# Tuning a minibinder against a transglycosylase SLT domain protein

The starting design is a helical minibinder of 69 residues that rests its second and third helices against a transglycosylase SLT domain-containing protein from Alphaproteobacteria. All structures and effects on binding here are computed from a model of the interface, not measured.

Target: MELVIRPALTFLNMEGAAAERLLLGTAIQESGCGLYLRQRNRGPALGIFQMEPATHQDIWNNWLRWQIAPRDRILGYLATQEAPDANRLVTDLFYAAILCRLHYRRIAEALPDANDLDALANYWKRHYNTLKGRGTVQEFTDNWKRFHGRTS

Starting binder: MSEREKVYKEVEEYLEFVEENGFSGPYMYEQLKIALELAKENPDDERYLANLKEELAFLKEAYEASQSE

In silico complex, binder last:
């Protein structure tokens, strides 16, 4: 996962430990970092970060449309002149990380301290999970700790 | 005037400018308004001031891009 997230953030010039940890925590919570895909009849969310097609479309139409430098960089990577089908979120992990980072970049609230897991969990809950409302801060933190194998 | 107060004034003036000129890309306009409010609510947290500056830059770039069409 780190082999995808950090390169995507560097590609965007949106690096930072807080952003890296937020994206990693989001992937862990939403899909178990791809190991525990929850692709079921639960709704339209796509890929390792479980981004809805409507969110994908909104990022392109209402943010990237006016943010020329990142837009042109992403289109260059995709070798296209327009936004890809949202299914690219499933087939291209690098693209999925780019879009997840852009979702959070659009949020007016500043990223929390990289070392504050509770703050990262609350940030995810307020700004990412809001569309579905089913995940919890406790789940995020528990899944993070489980993923990183804390000693008992 | 403090650096923070200068930024607030610049943001407030730019929001009025954009509103008067009818910019068609409202997302960044709304996000800048929210960012200004959050910075004012968190006056001792420099992360919110830094984020406010970035949101202002985003709106300026978007507005300028819209005028080049």
């Amino acid at each position: 996962m780190e082999l995808v997230i950090r390169p995507a953030l560097t590609f965007l010039n949106m690096e930072g430990a807080a952003a890296e940890r937020l994206l990693l925590g989001t992937a862990i919570q939403e899909s178990g970092c791809g190991l525990y895909l929850r692709q079921r009849n639960r709704g339209p969310a796509l890929g390792i970060f479980q981004m809805e097609p409507a969110t994908h479309q909104d990022i392109w139409n209402n943010w990237l449309r006016w943010q020329i430098a990142p837009r042109d960089r992403i289109l260059g990577y995709l070798a296209t002149q327009e936004a890809p089908d949202a299914n690219r979120l499933v087939t291209d992990l690098f693209y999925a990380a780019i879009l997840c980072r852009l979702h959070y970049r659009r949020i007016a609230e500043a990223l929390p301290d990289a070392n504050d897991l509770d703050a990262l969990a609350n940030y995810w809950k307020r700004h990412y999970n809001t569309l579905k409302g089913r995940g919890t801060v406790q789940e995020f933190t528990d899944n993070w700790k489980r993923f990183h194998g804390r000693t008992s | 005037m403090s650096e923070r107060e200068k930024v607030y004034k610049e943001v407030e003036e730019y929001l009025e400018f954009v509103e008067e000129n009818g910019f068609s890309g409202p997302y960044m306009y709304e996000q800048l308004k929210i960012a200004l409010e959050l910075a004012k609510e968190n006056p001792d947290d420099e992360r919110y001031l830094a984020n406010l500056k970035e949101e202002l830059a985003f709106l300026k770039e978007a507005y300028e891009a819209s005028q080049s069409e």

At one end of the site, binder Phe23, Tyr27, Met28, Phe58 and Ala62 gather around the target's Trp63 and Trp66. In the middle, binder Glu54 and Glu55 form salt bridges with target Arg105. At the other end lies a target loop, where binder Gln31 and Asn51 hydrogen-bond to the backbone of Ala108, and binder Ile34, Leu38 and Tyr48 pack alongside.

## Candidate 1: E55Q

Problem: Binder Glu55, on helix 3, pairs with target Arg105. Does E55Q make the binder stickier in the model?

Solution: Yes, it is predicted to be stickier, and E55Q enters the running best. Gln55 trades the salt bridge for a hydrogen bond to the backbone of target Ile107. Unlike a carboxylate, an amide can donate a hydrogen bond, which may suit this spot better. Elsewhere, binder Ala35 and Ala65 gain contacts, while binder Tyr27 loses its packing against target Trp63 and its hydrogen bond to target Arg106.

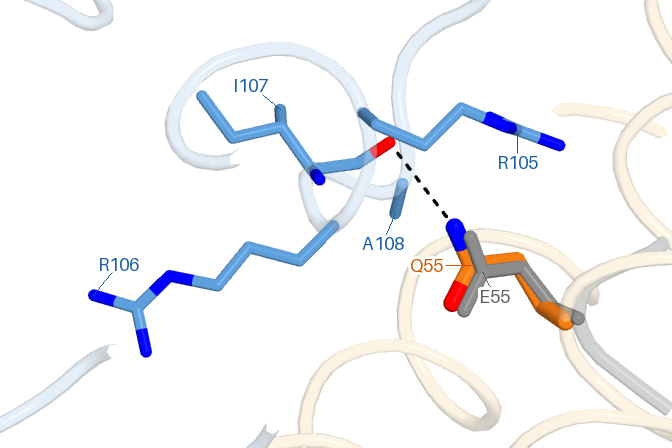
E55Q, with the old side chain in gray, the new one in orange, and target Arg105, Arg106, Ile107 and Ala108 in blue. These views use one predicted model apiece and draw its polar contacts as dashes; a bond that most other predictions lack is treated as absent in the text.

## Candidate 2: A35Y/L38R/E61L

Problem: Binder Ala35 touches target Ala108, binder Leu38 covers target Ala108 and Glu109, and binder Glu61 grazes target Trp66 and Gln67. What does A35Y/L38R/E61L do to the modelled strength of the complex?

Solution: It weakens the predicted complex greatly, so the running best stands. The binder can no longer be placed reliably. A tyrosine may be too bulky so close to the target loop, though any of the three mutations could contribute.

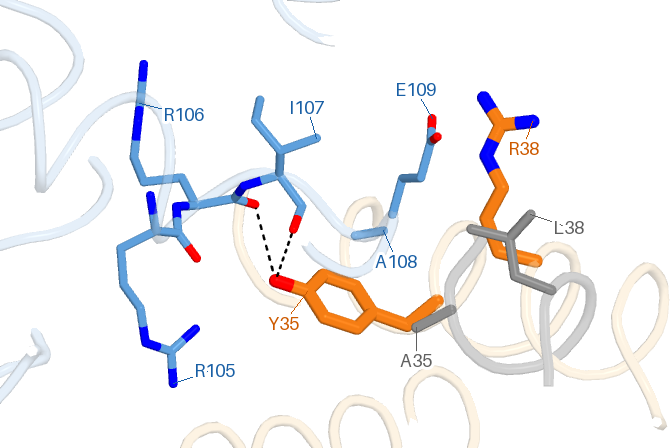
A35Y and L38R beside target residues Arg105 through Glu109.

## Candidate 3: Y27D/Q31W/Q55A

Problem: Binder Tyr27 lies against target Asn62 and Arg106, while binder Gln31 and Gln55 hydrogen-bond to the target backbone at Ala108 and Ile107. What happens to predicted affinity when Y27D/Q31W/Q55A is introduced?

Solution: Predicted affinity falls steeply, and the mutations are dropped. No dependable binding arrangement emerges. Giving up an aromatic ring and both glutamine amides probably removes too many anchors at once.

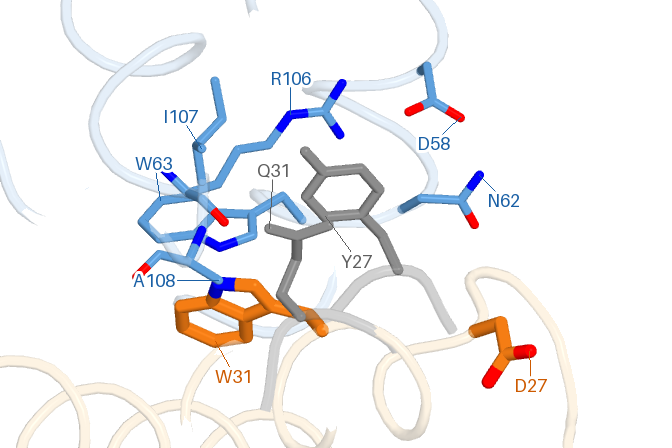
Y27D and Q31W laid onto the earlier design's pose, near target Asn62, Trp63, Arg106 and Ala108.

## Candidate 4: Q55I/S66Q

Problem: Binder Gln55 bonds to the backbone of target Ile107, and binder Ser66 only brushes target Trp66. What happens to computed binding if we go with Q55I/S66Q?

Solution: Computed binding gets much weaker, and the running best stays. The binder's position becomes uncertain. Isoleucine's side chain cannot form hydrogen bonds, which is a plausible cause, although S66Q is not tested separately.

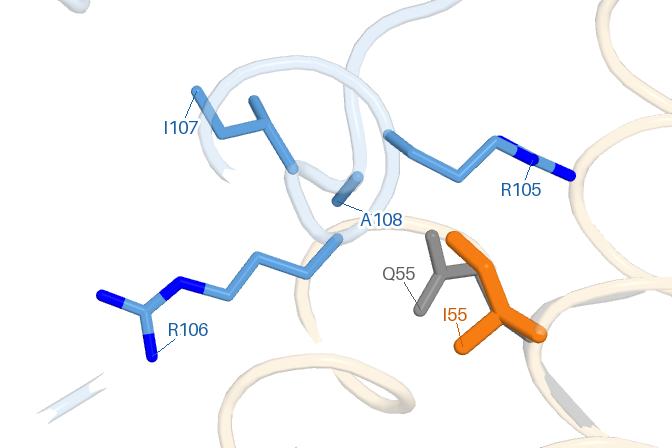
Q55I overlaid on the earlier design's pose, with target Arg105 through Ala108.

## Candidate 5: F58D/E69M

Problem: Binder Phe58 sits against target Trp63, Gln67 and Arg105, and its backbone hydrogen-bonds to that glutamine. Binder Glu69 forms a salt bridge with target Arg65. Hypothetically, would F58D/E69M make binding worse or better?

Solution: Far better, by prediction, and both mutations join the running best. Asp58 keeps the backbone bond and adds a salt bridge to target Arg105, while Met69 leaves target Arg65 for Trp66. Binder Tyr27 regains target Trp63, and target Trp66 picks up binder Ser66 while losing binder Pro26 and Ala65. Giving target Arg105 a second acidic partner again may explain the gain, but neither mutation is isolated.

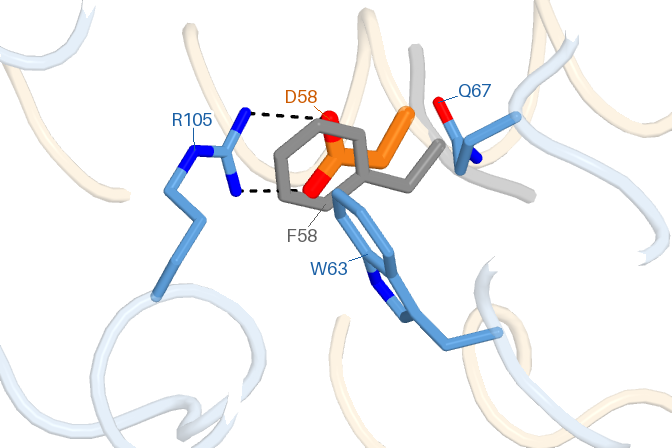
F58D among target Trp63, Gln67 and Arg105.

## Candidate 6: Y27I/Q31R

Problem: Binder Tyr27 now contacts target Asn62, Trp63 and Arg106, and binder Gln31 bonds to the backbone of target Ala108. Does Y27I/Q31R make the modelled binder stickier?

Solution: No, it is predicted to be far less sticky, and it is set aside. Ile27 hardly reaches target Asn62. Arg31 touches target Arg106 and Ala108, with its hydrogen bond now going to the Arg106 backbone. That new bond apparently cannot make up for the old one and the tyrosine's broad packing.

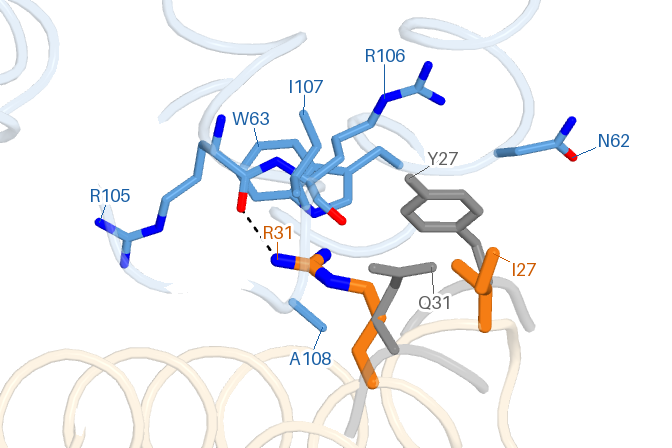
Q31R and Y27I with target Asn62, Trp63, Arg106 and Ala108.

## Candidate 7: M28D/E54Q/D58F

Problem: Binder Met28 nestles against target Trp63 and Trp66, while binder Glu54 and Asp58 pair with target Arg105. What does M28D/E54Q/D58F do to the computed strength of the complex?

Solution: It weakens the modelled complex severely, so nothing is carried forward. With no trustworthy pose, the reasons are inferred: both acids facing target Arg105 are gone, and a charge now occupies a hydrophobic spot.

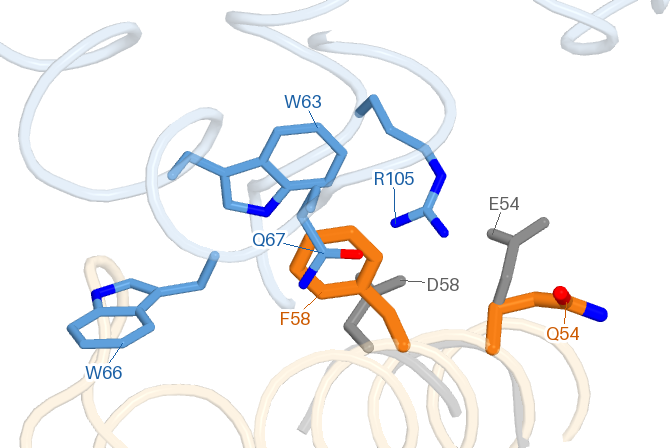
D58F and E54Q laid onto the earlier design's pose, with target Trp63, Trp66, Gln67 and Arg105.

## Candidate 8: F23V/Y27H

Problem: Phe23, in a binder loop, touches target Trp66, and binder Tyr27 spans target Asn62, Trp63 and Arg106. How does predicted affinity respond when F23V/Y27H is introduced?

Solution: Predicted affinity drops sharply, leaving the running best in place. Val23 has no lasting contact. His27 packs against target Arg106 and bonds to its backbone but loses the tyrosine's other partners, while binder Met28 gains target Gln67. The smaller ring may cover too little of the target, though F23V could share the blame.

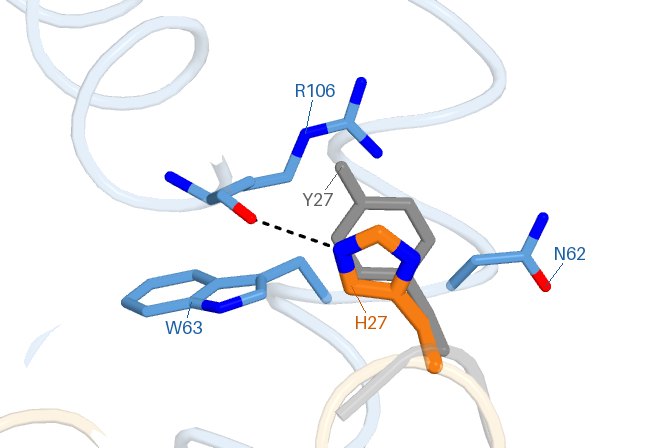
Y27H next to target Asn62, Trp63 and Arg106.

## Candidate 9: E61F/A65R

Problem: Binder Glu61 rests on target Gln67, and binder Ala65 on target Ile68. What happens to modelled binding if we go with E61F/A65R?

Solution: Binding is expected to get much weaker, and the pair is discarded. Phe61 spreads across target Trp66, Gln67 and Ile68. The binder's new Arg65 still touches target Ile68 but comes close to target Arg71, so repulsion between like charges may outweigh the added packing.

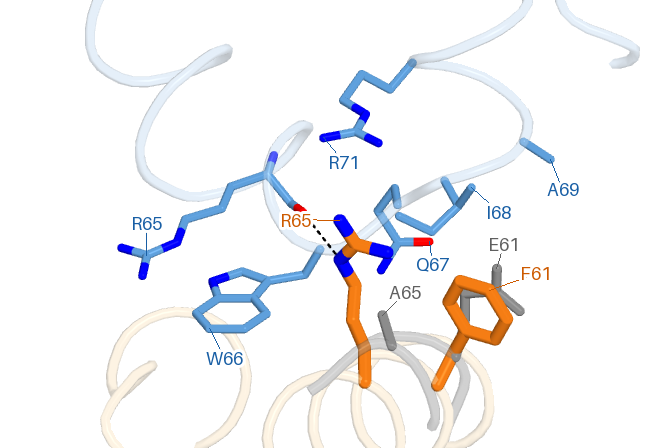
E61F and A65R facing target Trp66, Gln67, Ile68 and Arg71.

## Candidate 10: Y27W/R47L/E54D

Problem: Binder Tyr27 meets target Asn62, Trp63 and Arg106, binder Arg47 touches target Pro112, and binder Glu54 pairs with target Arg105. Hypothetically, would Y27W/R47L/E54D make this a worse binder or a better one?

Solution: Much worse, according to the prediction, and the running best holds. The model finds no convincing placement. Tryptophan may be too large and aspartate too short to preserve the old contacts, but the three effects cannot be separated.

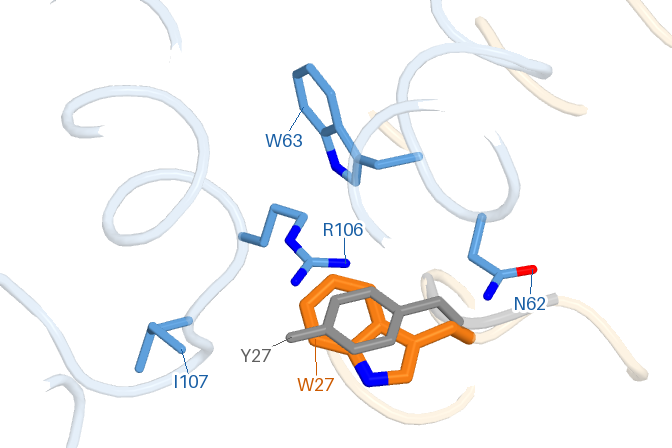
Y27W beside target Asn62, Trp63, Arg106 and Ile107.

## Candidate 11: F23I/M28D/E54D

Problem: Binder Phe23 touches target Trp66, binder Met28 touches target Trp63 and Trp66, and binder Glu54 bridges to target Arg105. Does F23I/M28D/E54D make the binder stickier in the model?

Solution: No, predicted stickiness is far lower, and the candidate is dropped. Its pose is too uncertain to read. M28D and E54D have each appeared in an earlier setback, consistent with a cost for burying a charge or shortening the acid, though neither is tried alone.

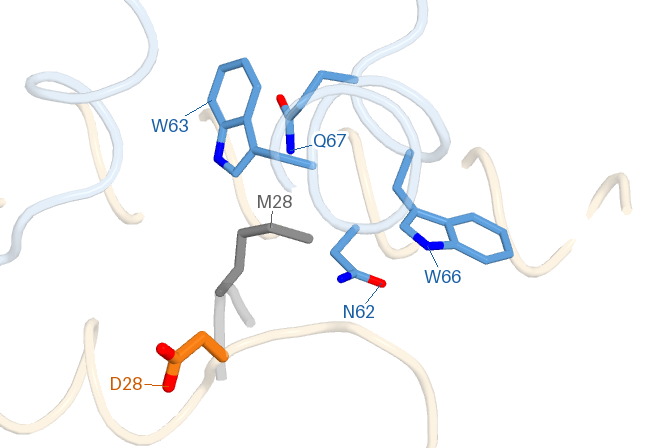
M28D with target Asn62, Trp63, Trp66 and Gln67.

## Candidate 12: E20K/F23I/E61M

Problem: Binder Glu20, on helix 1, has no stable target contact. Binder Phe23 leans on target Trp66, and binder Glu61 on target Gln67. What does E20K/F23I/E61M do to the predicted strength of the complex?

Solution: It strengthens the predicted complex, and all three mutations enter the running best. Neither Lys20 nor Ile23 holds a target contact, but binder Ser24 now meets target Trp66. Met61 stays on target Gln67, where a flexible, uncharged chain may fit better. The contacts do not clearly explain the gain.

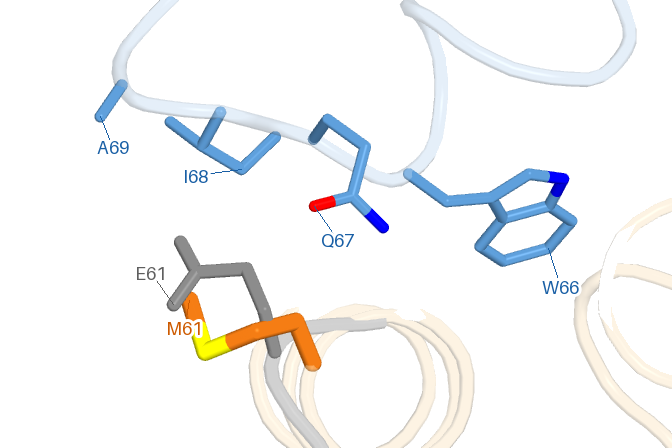
E61M alongside target Trp66, Gln67, Ile68 and Ala69.

## Candidate 13: A62S

Problem: Binder Ala62 sets its methyl group against target Trp66. What happens to computed affinity when A62S is introduced?

Solution: Computed affinity falls a long way, so alanine stays. Ser62 still touches target Trp66, so the contacts alone do not account for the loss. Pressing a hydroxyl against the ring may cost it its water without supplying a hydrogen-bond partner.

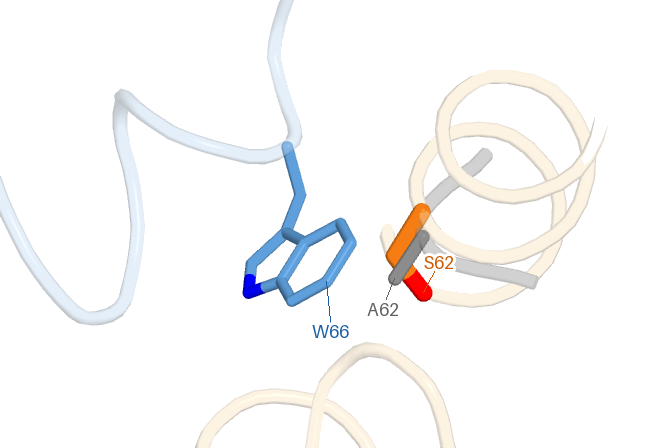
A62S next to target Trp66.

## Candidate 14: E64K

Problem: Binder Glu64, on helix 3, makes no persistent contact with the target. What happens to predicted binding if we go with E64K?

Solution: Nothing really; predicted binding is roughly unchanged, and the running best keeps Glu64. Lys64 also stays clear of the target, which probably explains why reversing the charge matters so little.

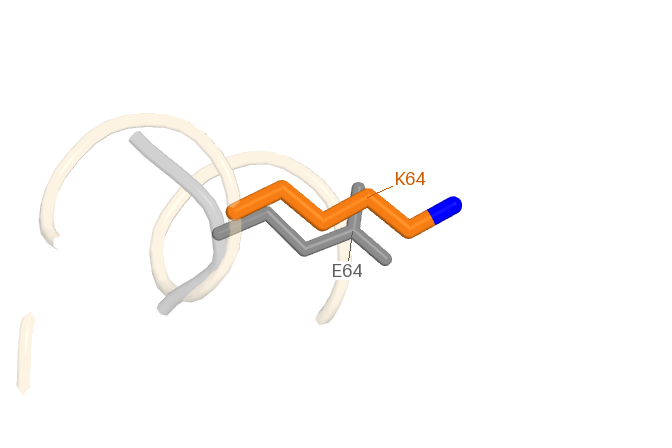
E64K, with no target residue close enough to be drawn.

## Candidate 15: A35I/Y48M

Problem: Binder Ala35 and Tyr48 lie against target Ala108 and Ala110, respectively. Hypothetically, would A35I/Y48M make binding worse or better?

Solution: Far worse in the model, and neither mutation is kept. No reliable pose is found. A branched isoleucine may crowd the target loop, as suspected for tyrosine at that position, and methionine lacks the flat face of binder Tyr48.

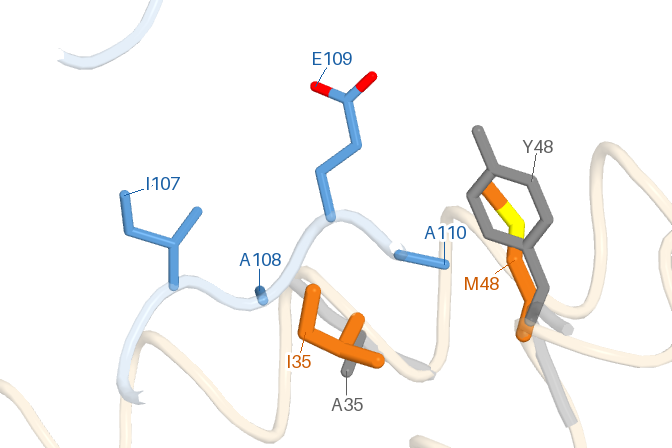
Y48M and A35I overlaid on the earlier design's pose, with target Ile107 through Ala110.

## Candidate 16: D58T/M69R

Problem: Binder Asp58 pairs with target Arg105 and contacts target Gln67, while binder Met69 now just skims target Arg65. Does D58T/M69R make the modelled binder stickier?

Solution: No, it is expected to be much less sticky, and the running best is retained. Where it would sit is unclear. Threonine cannot form the salt bridge, and the new arginine may repel target Arg65, so either mutation could be responsible.

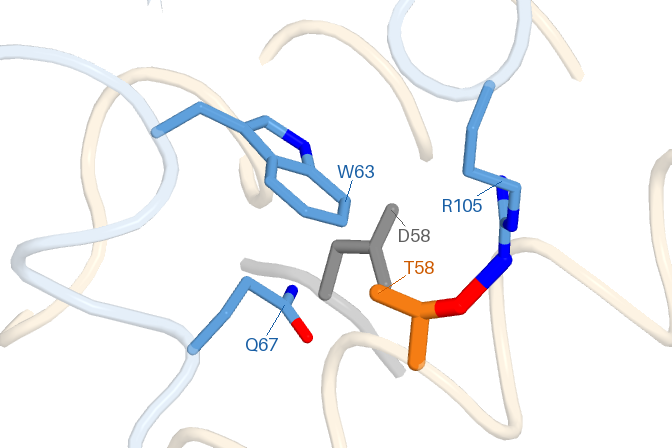
D58T with target Trp63, Gln67 and Arg105.

## What this target wants from a binder

The overall best is candidate 12, which carries E20K/F23I/E55Q/F58D/E61M/E69M. Its interface is modelled with confidence, and it is predicted to bind far better than the start.

Final binder: MSEREKVYKEVEEYLEFVEKNGISGPYMYEQLKIALELAKENPDDERYLANLKEQLADLKMAYEASQSM

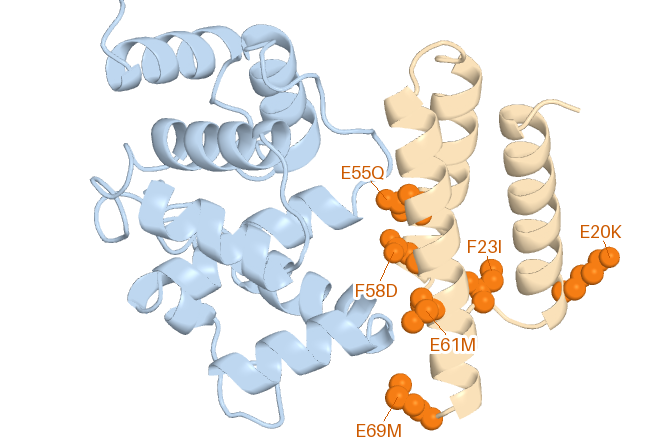
The whole final complex, with the target in pale blue, the binder in pale orange, and side chains that differ from the start as orange spheres.

Around target Trp63 and Trp66, the predictions favor hydrophobic packing from binder Tyr27, Met28 and Ala62. At target Arg105, they favor two acids, binder Glu54 and Asp58. Along the target backbone at Ile107 and Ala108, they favor amides at binder positions 31 and 55, supported by the unmutated Asn51, with a small Ala35 and the larger Leu38 and Tyr48 lining the target loop. Uncharged binder Met61 fits beside target Gln67.

Single mutations give the clearest evidence, favoring glutamine over glutamate at binder position 55 and alanine over serine at 62. The combined mutations suggest, less certainly, what else to avoid in the binder: replacing Tyr27, putting an acid at 28, adding bulk at 35, shortening Glu54, removing the acid at 54 or 58, and placing positive charge at 65 or 69, near the target's own arginines.